The target is an XRE family transcriptional regulator from Bacilli.

Target sequence: MYSKEYSHAAIIAQNIKKYLSENKMLQKELAERVGIAPSTMTDYLKLRSRPSHGVIQKMADVFGVAKSDIDTTYKIEETQSLETMIDSASLFEEVKIDEEDRVAIKDLIRVYFLNKHQ

Starting antibody Fv, numbered sequentially along each chain: VH: QVQLLQSGAELVRPGASVTLSCKASGYTFTSSKMHWVKQTPVRGLDWIGAFNPDKGFMASNQKVKGRAILTADKSSSTAYMELRSLTSEDSAVYYCTRSEDDADFDVWGTGTTVTVSS VL: DVLMTQTPLSLPVSLGGQASISCRSSQSVQNYDGDDDLEWYLQKPGQSPKLLIYKASNRFSGVPDRFSGSGSGTDFTLKISRVETEDLGVYYCFQDEHPPATFGGGTKLEIK

Co-folded model of the target and the binder:
Amino acid sequence: MYSKEYSHAAIIAQNIKKYLSENKMLQKELAERVGIAPSTMTDYLKLRSRPSHGVIQKMADVFGVAKSDIDTTYKIEETQSLETMIDSASLFEEVKIDEEDRVAIKDLIRVYFLNKHQ
Amino acid sequence: QVQLLQSGAELVRPGASVTLSCKASGYTFTSSKMHWVKQTPVRGLDWIGAFNPDKGFMASNQKVKGRAILTADKSSSTAYMELRSLTSEDSAVYYCTRSEDDADFDVWGTGTTVTVSS
Amino acid sequence: DVLMTQTPLSLPVSLGGQASISCRSSQSVQNYDGDDDLEWYLQKPGQSPKLLIYKASNRFSGVPDRFSGSGSGTDFTLKISRVETEDLGVYYCFQDEHPPATFGGGTKLEIK
């Protein structure tokens, strides 16, 4: 079982890899533009460290995205409207849903977004 | 000059815990990550986890199910692995090894044999 | 997890002969700088493993030029020309591009 910090690092690393690919940017180039050593960037991508809030902001600036696009755990916390909709839902296609269903649905959604661009 | 000196052999009972140590010398301890690798005759080499002494960050293989706790003491340049809830399947040689960006595991410890017997 | 499949499991060779060891990964191990994060280790009998090749084809310091690595993406080869008794042991490939880091199952090089 992974620690929470390891899982959080994995989410951030996956998003960094996404934006490196979309921007056709080398990982060493991102390191240079953010002002970190290439070894520090490698640590982030290999889950040997997790970027600080300030480093995430700098990466976001380089990619032209919000920091919540890189650390999508903020988006999960800010997506209360989807979670609120699930928490208040009582039916899906004429099937009643209970609290155990809501937990399972949230887990399925979480897994979907973790694996989306593989 | 760079050396990783590991603690001596351990004979332990099932269900117990063991703490292995790895003393580093000849380099700046916080400049590298310390990894732990298990070796058995049947499975060969298995990566267990890594600890980043600069950041206090731990990564571990899901296969150890959170039983491995990786730490370090910066003042003594010593890395530690505590392995809990031992079974006979934990009988192995355990290596510490450090990672570098371009060439991981350039220096290996001497190995510590752990024997778990009922 | 990335599966690293080595072949053969055991490789008998004549002294002075050539050995070729294959490593196949279940996913590309190429990083975002275009380097393959693929390493080869040798463990001689009674010793700790030691690094031979990093980034698929670069010899580590002190490694003789009769060791050469090649391949990219998912298919990698370690070649040893003019095999010597000091080359005997178990060879492991290793990837660390995709956590968790994984080793191949090993190839035992032995004299025929």

All structures and binding outcomes described here are computed predictions rather than measurements.

## Round 1: Light-chain 31

What happens when the light chain changes from N to D at position 31, in CDR-L1?

Result: The mutation is predicted to be neutral, and the starting design remains the parent. Both side chains rest against target Q27, a contact that seems indifferent to the added charge.

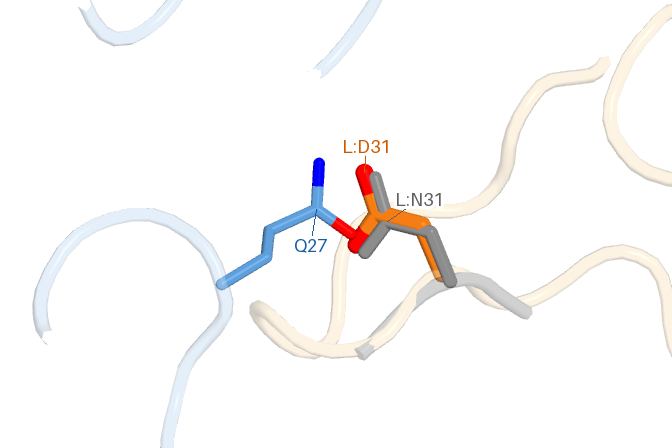
Light-chain N to D at position 31 beside target Q27, with the old side chain gray, the new one orange and target residues blue. Throughout, dashed lines are the polar contacts of just the one model drawn; the text goes by what most predictions agree on, which may be fewer bonds.

## Round 2: Heavy-chain 33

What follows from K to E at heavy-chain position 33, in CDR-H1?

Result: Predicted affinity is much lower, so the parent stays. The lysine forms a salt bridge with target D43 and lies against target R48. Glutamate pairs with R48 but puts a negative charge near D43, and heavy-chain N52 loses its hydrogen bond to the R48 backbone. Trading attraction for repulsion probably outweighs the new pairing.

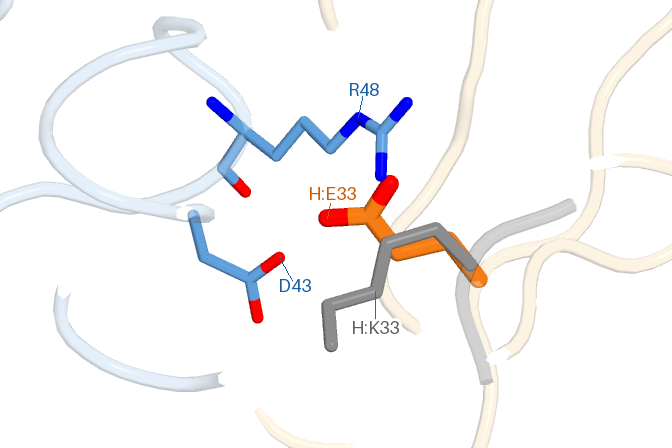
Heavy-chain K to E at position 33, with target D43 and R48.

## Round 3: Light-chain 96

How does D to Q at light-chain position 96, in CDR-L3, affect the design?

Result: Predicted affinity is about the same, and the aspartate is kept. It forms salt bridges with target K46 and R48. Glutamine gives these up but still touches K46 and hydrogen-bonds to R48, so an uncharged polar partner appears sufficient.

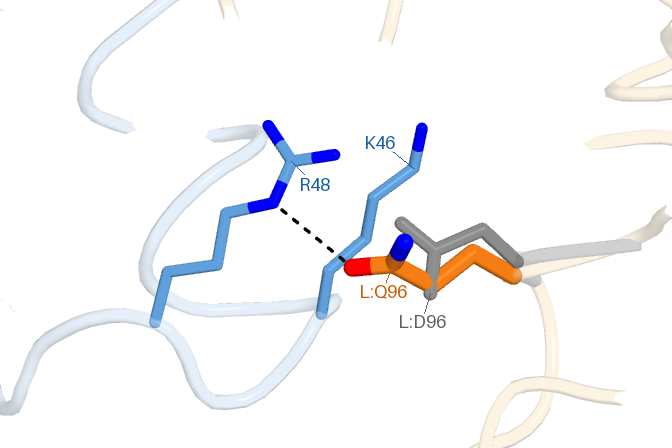
Light-chain D to Q at position 96, with target K46 and R48.

## Round 4: Light-chain 33

What does D to T at light-chain position 33, in CDR-L1, do?

Result: This is predicted to be strongly deleterious and is dropped. The aspartate nestles against target Q27 and K28 and hydrogen-bonds to their backbone. With threonine, the complex cannot be modelled reliably. A carboxylate accepts hydrogen bonds well from backbone amides, and a branched, uncharged side chain may be a poor substitute.

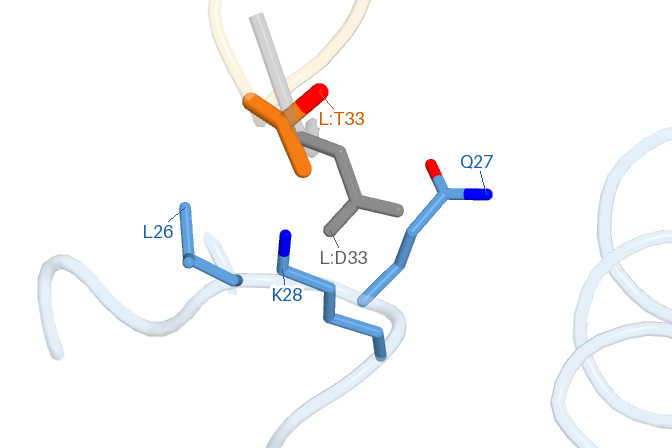
Light-chain D to T at position 33, overlaid on the parent's pose, with target L26, Q27 and K28.

## Round 5: Light-chain 32

What is the effect of Y to F at light-chain position 32, in CDR-L1?

Result: The mutation is predicted to be beneficial, and this variant becomes the parent. Either ring sits against target K17, L20, S21 and Q27, while the residue's backbone hydrogen-bonds to Q27. The unchanged contacts do not explain the gain, though removing the hydroxyl may spare the cost of burying a polar group.

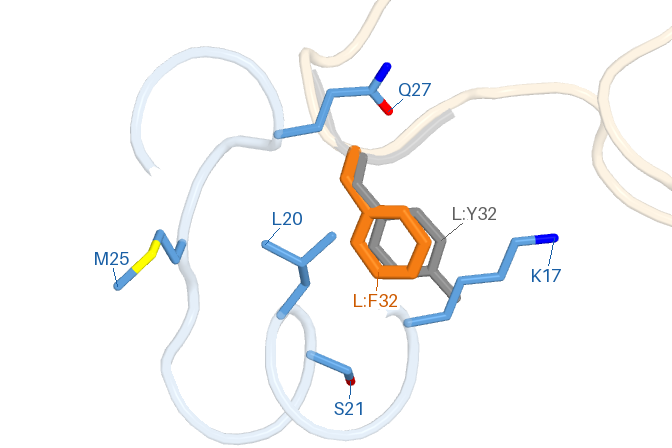
Light-chain Y to F at position 32, with target K17, L20, S21, M25 and Q27.

## Round 6: Light-chain 33 and 96

What happens with two light-chain mutations, D to S at position 33 and D to Y at position 96?

Result: Predicted affinity falls sharply, and neither is kept. In the parent, light-chain D33 holds the backbone of target Q27 and K28, while light-chain D96 touches target K46 and pairs with R48. The variant has no dependable pose. Round 4 makes position 33 a suspect, but the tyrosine could also contribute.

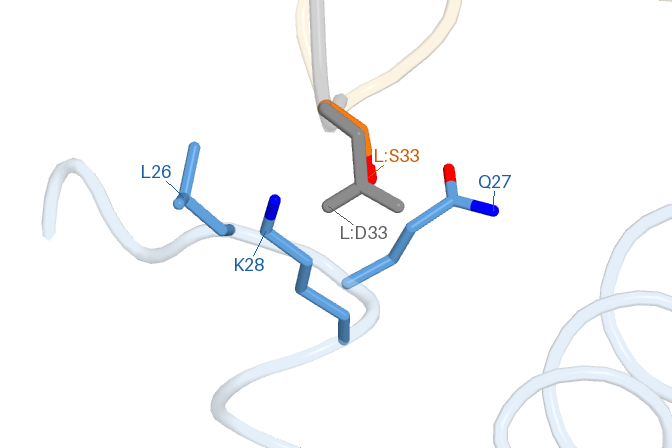
Light-chain D to S at position 33, overlaid on the parent's pose, with target L26, Q27 and K28.

## Round 7: Heavy-chain 57

How does the design respond to F to N at heavy-chain position 57, in CDR-H2?

Result: Predicted affinity is lower, leaving the parent in place. The ring covers target E5, Y6, A9, R48 and S49, whereas asparagine offers only a hydrogen bond to the R48 backbone. Heavy-chain N52 loses its own bond there, and heavy-chain A59 leaves target Y6. New contacts, from heavy-chain M58 and Q62 and light-chain D96 to target M1, Y6 and K46 respectively, apparently do not make up for these losses.

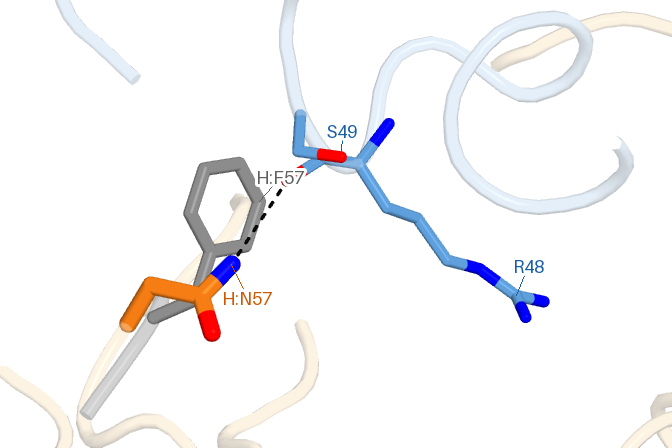
Heavy-chain F to N at position 57, with the parent overlaid on the new pose, beside target R48 and S49.

## Round 8: Light-chain 32

What comes of F to L at light-chain position 32?

Result: The change is predicted to be highly deleterious, so phenylalanine stays. Leucine still reaches target K17 and L20 but loses S21 and Q27, including the backbone hydrogen bond. Light-chain E97 gains a backbone hydrogen bond to target K17. Since tyrosine and phenylalanine both span the whole patch, ring shape seems to matter beyond hydrophobicity.

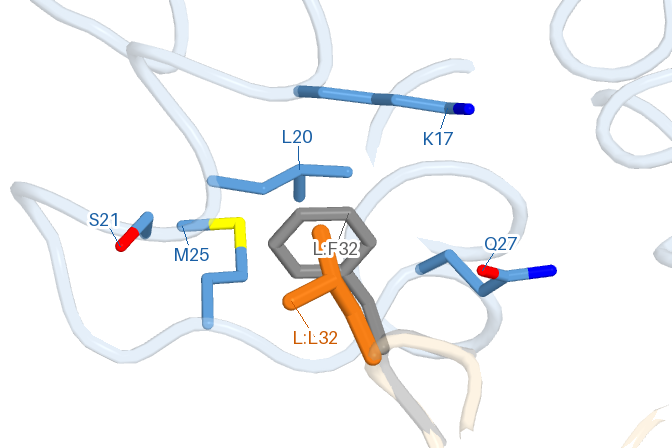
Light-chain F to L at position 32, with target K17, L20, S21, M25 and Q27.

## Round 9: Light-chain 31 and 37

What if CDR-L1 of the light chain takes N to Y at position 31 and D to Y at position 37?

Result: Predicted affinity is far lower, and both are discarded. The parent's light-chain N31 touches target Q27, and its D37 forms a salt bridge with target K46. No convincing pose emerges for the variant. The rings may crowd the loop, but their effects cannot be separated.

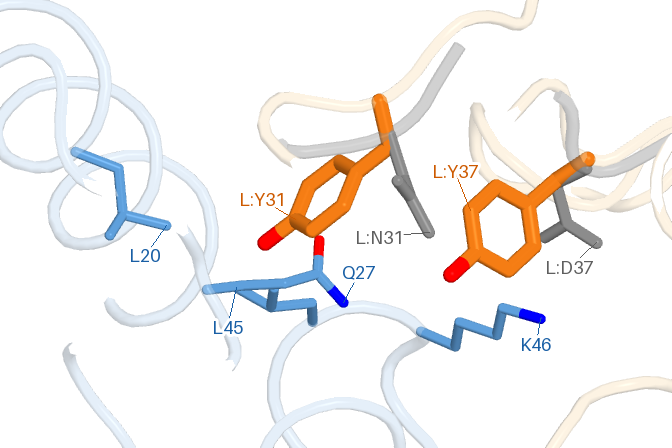
Light-chain N to Y at position 31 and D to Y at position 37, overlaid on the parent's pose, with target L20, Q27, L45 and K46.

## Round 10: Heavy-chain 104 and light-chain 99

How do D to Q at heavy-chain position 104 (CDR-H3) and P to Q at light-chain position 99 (CDR-L3) act together?

Result: The pair is predicted to be neutral and is not carried forward. Heavy-chain D104 forms salt bridges with target K46 and R48, while its replacement makes no lasting contact. Light-chain Q99 lies against target K46 and L47 as proline does, and heavy-chain A50 now meets target R48. Those salt bridges look dispensable, at least in this combination.

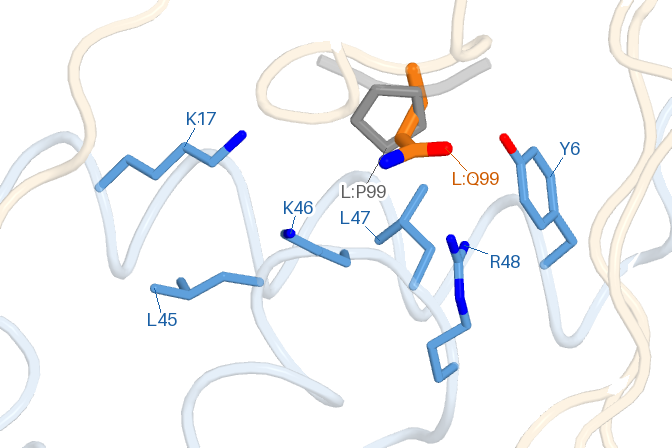
Light-chain P to Q at position 99, with target Y6, K17, L45, K46, L47 and R48.

## Round 11: Heavy-chain 52

What does N to W at heavy-chain position 52, in CDR-H2, bring?

Result: A large drop in predicted affinity leaves the parent unchanged. Like asparagine, tryptophan hydrogen-bonds to the backbone of target R48, and it adds packing against target L47 and R48. These contacts do not account for the drop, although fitting so large a ring might strain the loop.

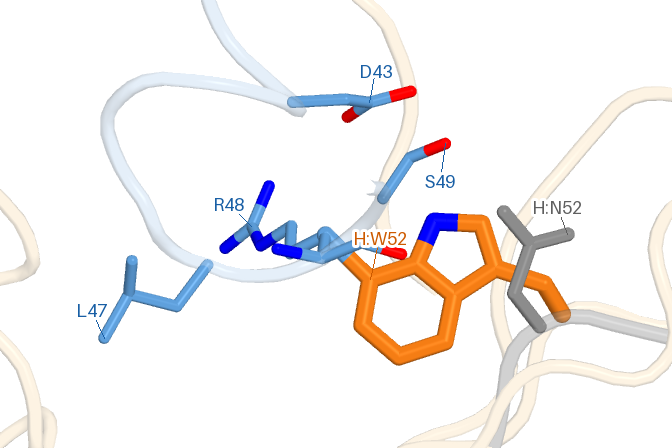
Heavy-chain N to W at position 52, with target D43, L47, R48 and S49.

## Round 12: Heavy-chain 57 and light-chain 37

What follows from F to V at heavy-chain position 57 with D to W at light-chain position 37?

Result: Predicted affinity is essentially unchanged, and the parent is retained. Valine only grazes target R48 and S49, and tryptophan brushes target K46 in place of the salt bridge. The binder shifts: heavy-chain K55 and M58 hydrogen-bond to target T40 and M1 respectively, heavy-chain A59 moves from target Y6 to R48, and heavy-chain N52 releases the R48 backbone. The new arrangement may offset the lost contacts, so neither mutation can be called neutral alone.

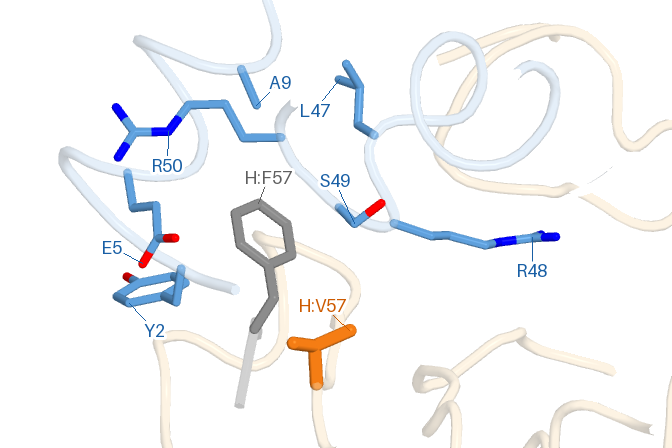
Heavy-chain F to V at position 57, with target Y2, E5, A9, L47, R48, S49 and R50.

## Round 13: Heavy-chain 55 and 56

What happens when heavy-chain CDR-H2 takes K to D at position 55 and G to D at position 56?

Result: Predicted affinity is higher, and both mutations enter the parent. Heavy-chain K55 scarcely reaches target S49, whereas D55 hydrogen-bonds to it. Position 56 makes no persistent contact before or after. The new bond and a more negative loop near target R48 and R50 may both help, though neither mutation is tested alone.

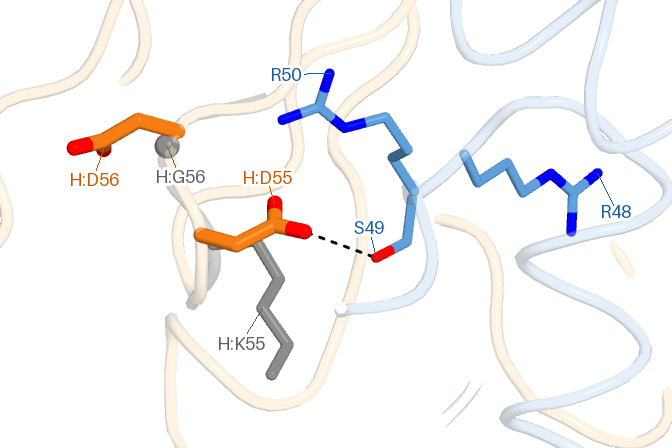
Heavy-chain K to D at position 55 and G to D at position 56, with target R48, S49 and R50.

## Round 14: Light-chain 97

How does E to W at light-chain position 97, in CDR-L3, fare?

Result: It is predicted to be beneficial and is kept. Glutamate only skims target K17, while tryptophan settles against target K17, L45 and K46. Heavy-chain F57 also gains contact with target R50. The broad ring probably suits the nonpolar surface formed by leucine and the lysines' hydrocarbon stems.

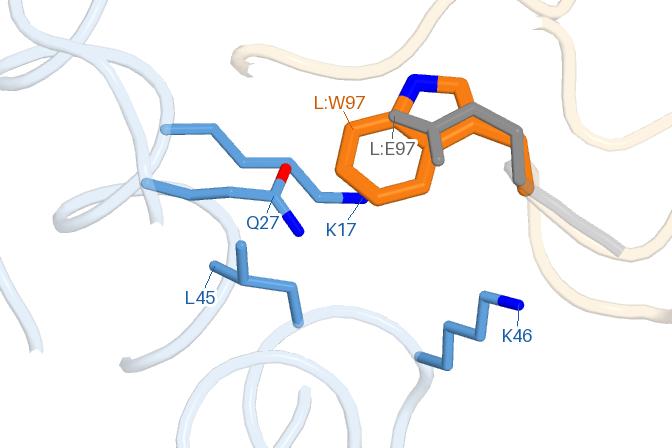
Light-chain E to W at position 97, with target K17, Q27, L45 and K46.

## What this target wants

The best design carries light-chain Y to F at position 32 and E to W at position 97, plus heavy-chain K to D at position 55 and G to D at position 56. Its interface is modelled with confidence, and its predicted affinity is much higher than the starting design's.

Final sequence: VH: QVQLLQSGAELVRPGASVTLSCKASGYTFTSSKMHWVKQTPVRGLDWIGAFNPDDDFMASNQKVKGRAILTADKSSSTAYMELRSLTSEDSAVYYCTRSEDDADFDVWGTGTTVTVSS VL: DVLMTQTPLSLPVSLGGQASISCRSSQSVQNFDGDDDLEWYLQKPGQSPKLLIYKASNRFSGVPDRFSGSGSGTDFTLKISRVETEDLGVYYCFQDWHPPATFGGGTKLEIK

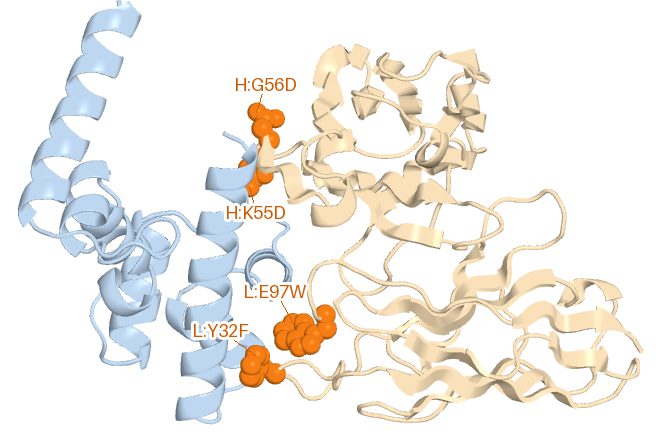
The final complex, with the target pale blue, the binder pale orange and side chains that differ from the start as orange spheres.

The predictions favor aromatic rings at light-chain F32, against target K17, L20, S21 and Q27, and at light-chain W97, against target K17, L45 and K46. Heavy-chain F57 covers the surface around target Y6 and R48, although a shifted pose can do without it.

They also favor particular polar partners: positive heavy-chain K33 for target D43, light-chain D33 for the backbone of target Q27 and K28, and compact heavy-chain N52 for the target R48 backbone. The acidic heavy-chain pair D55 and D56 suits the region near target S49. Individual salt bridges to target K46 and R48 appear more negotiable.

The predictions argue against a negative charge beside target D43, replacing light-chain D33 with a small hydroxyl side chain, losing the ring at light-chain 32, tryptophan at heavy-chain 52, and paired tyrosines at light-chain 31 and 37.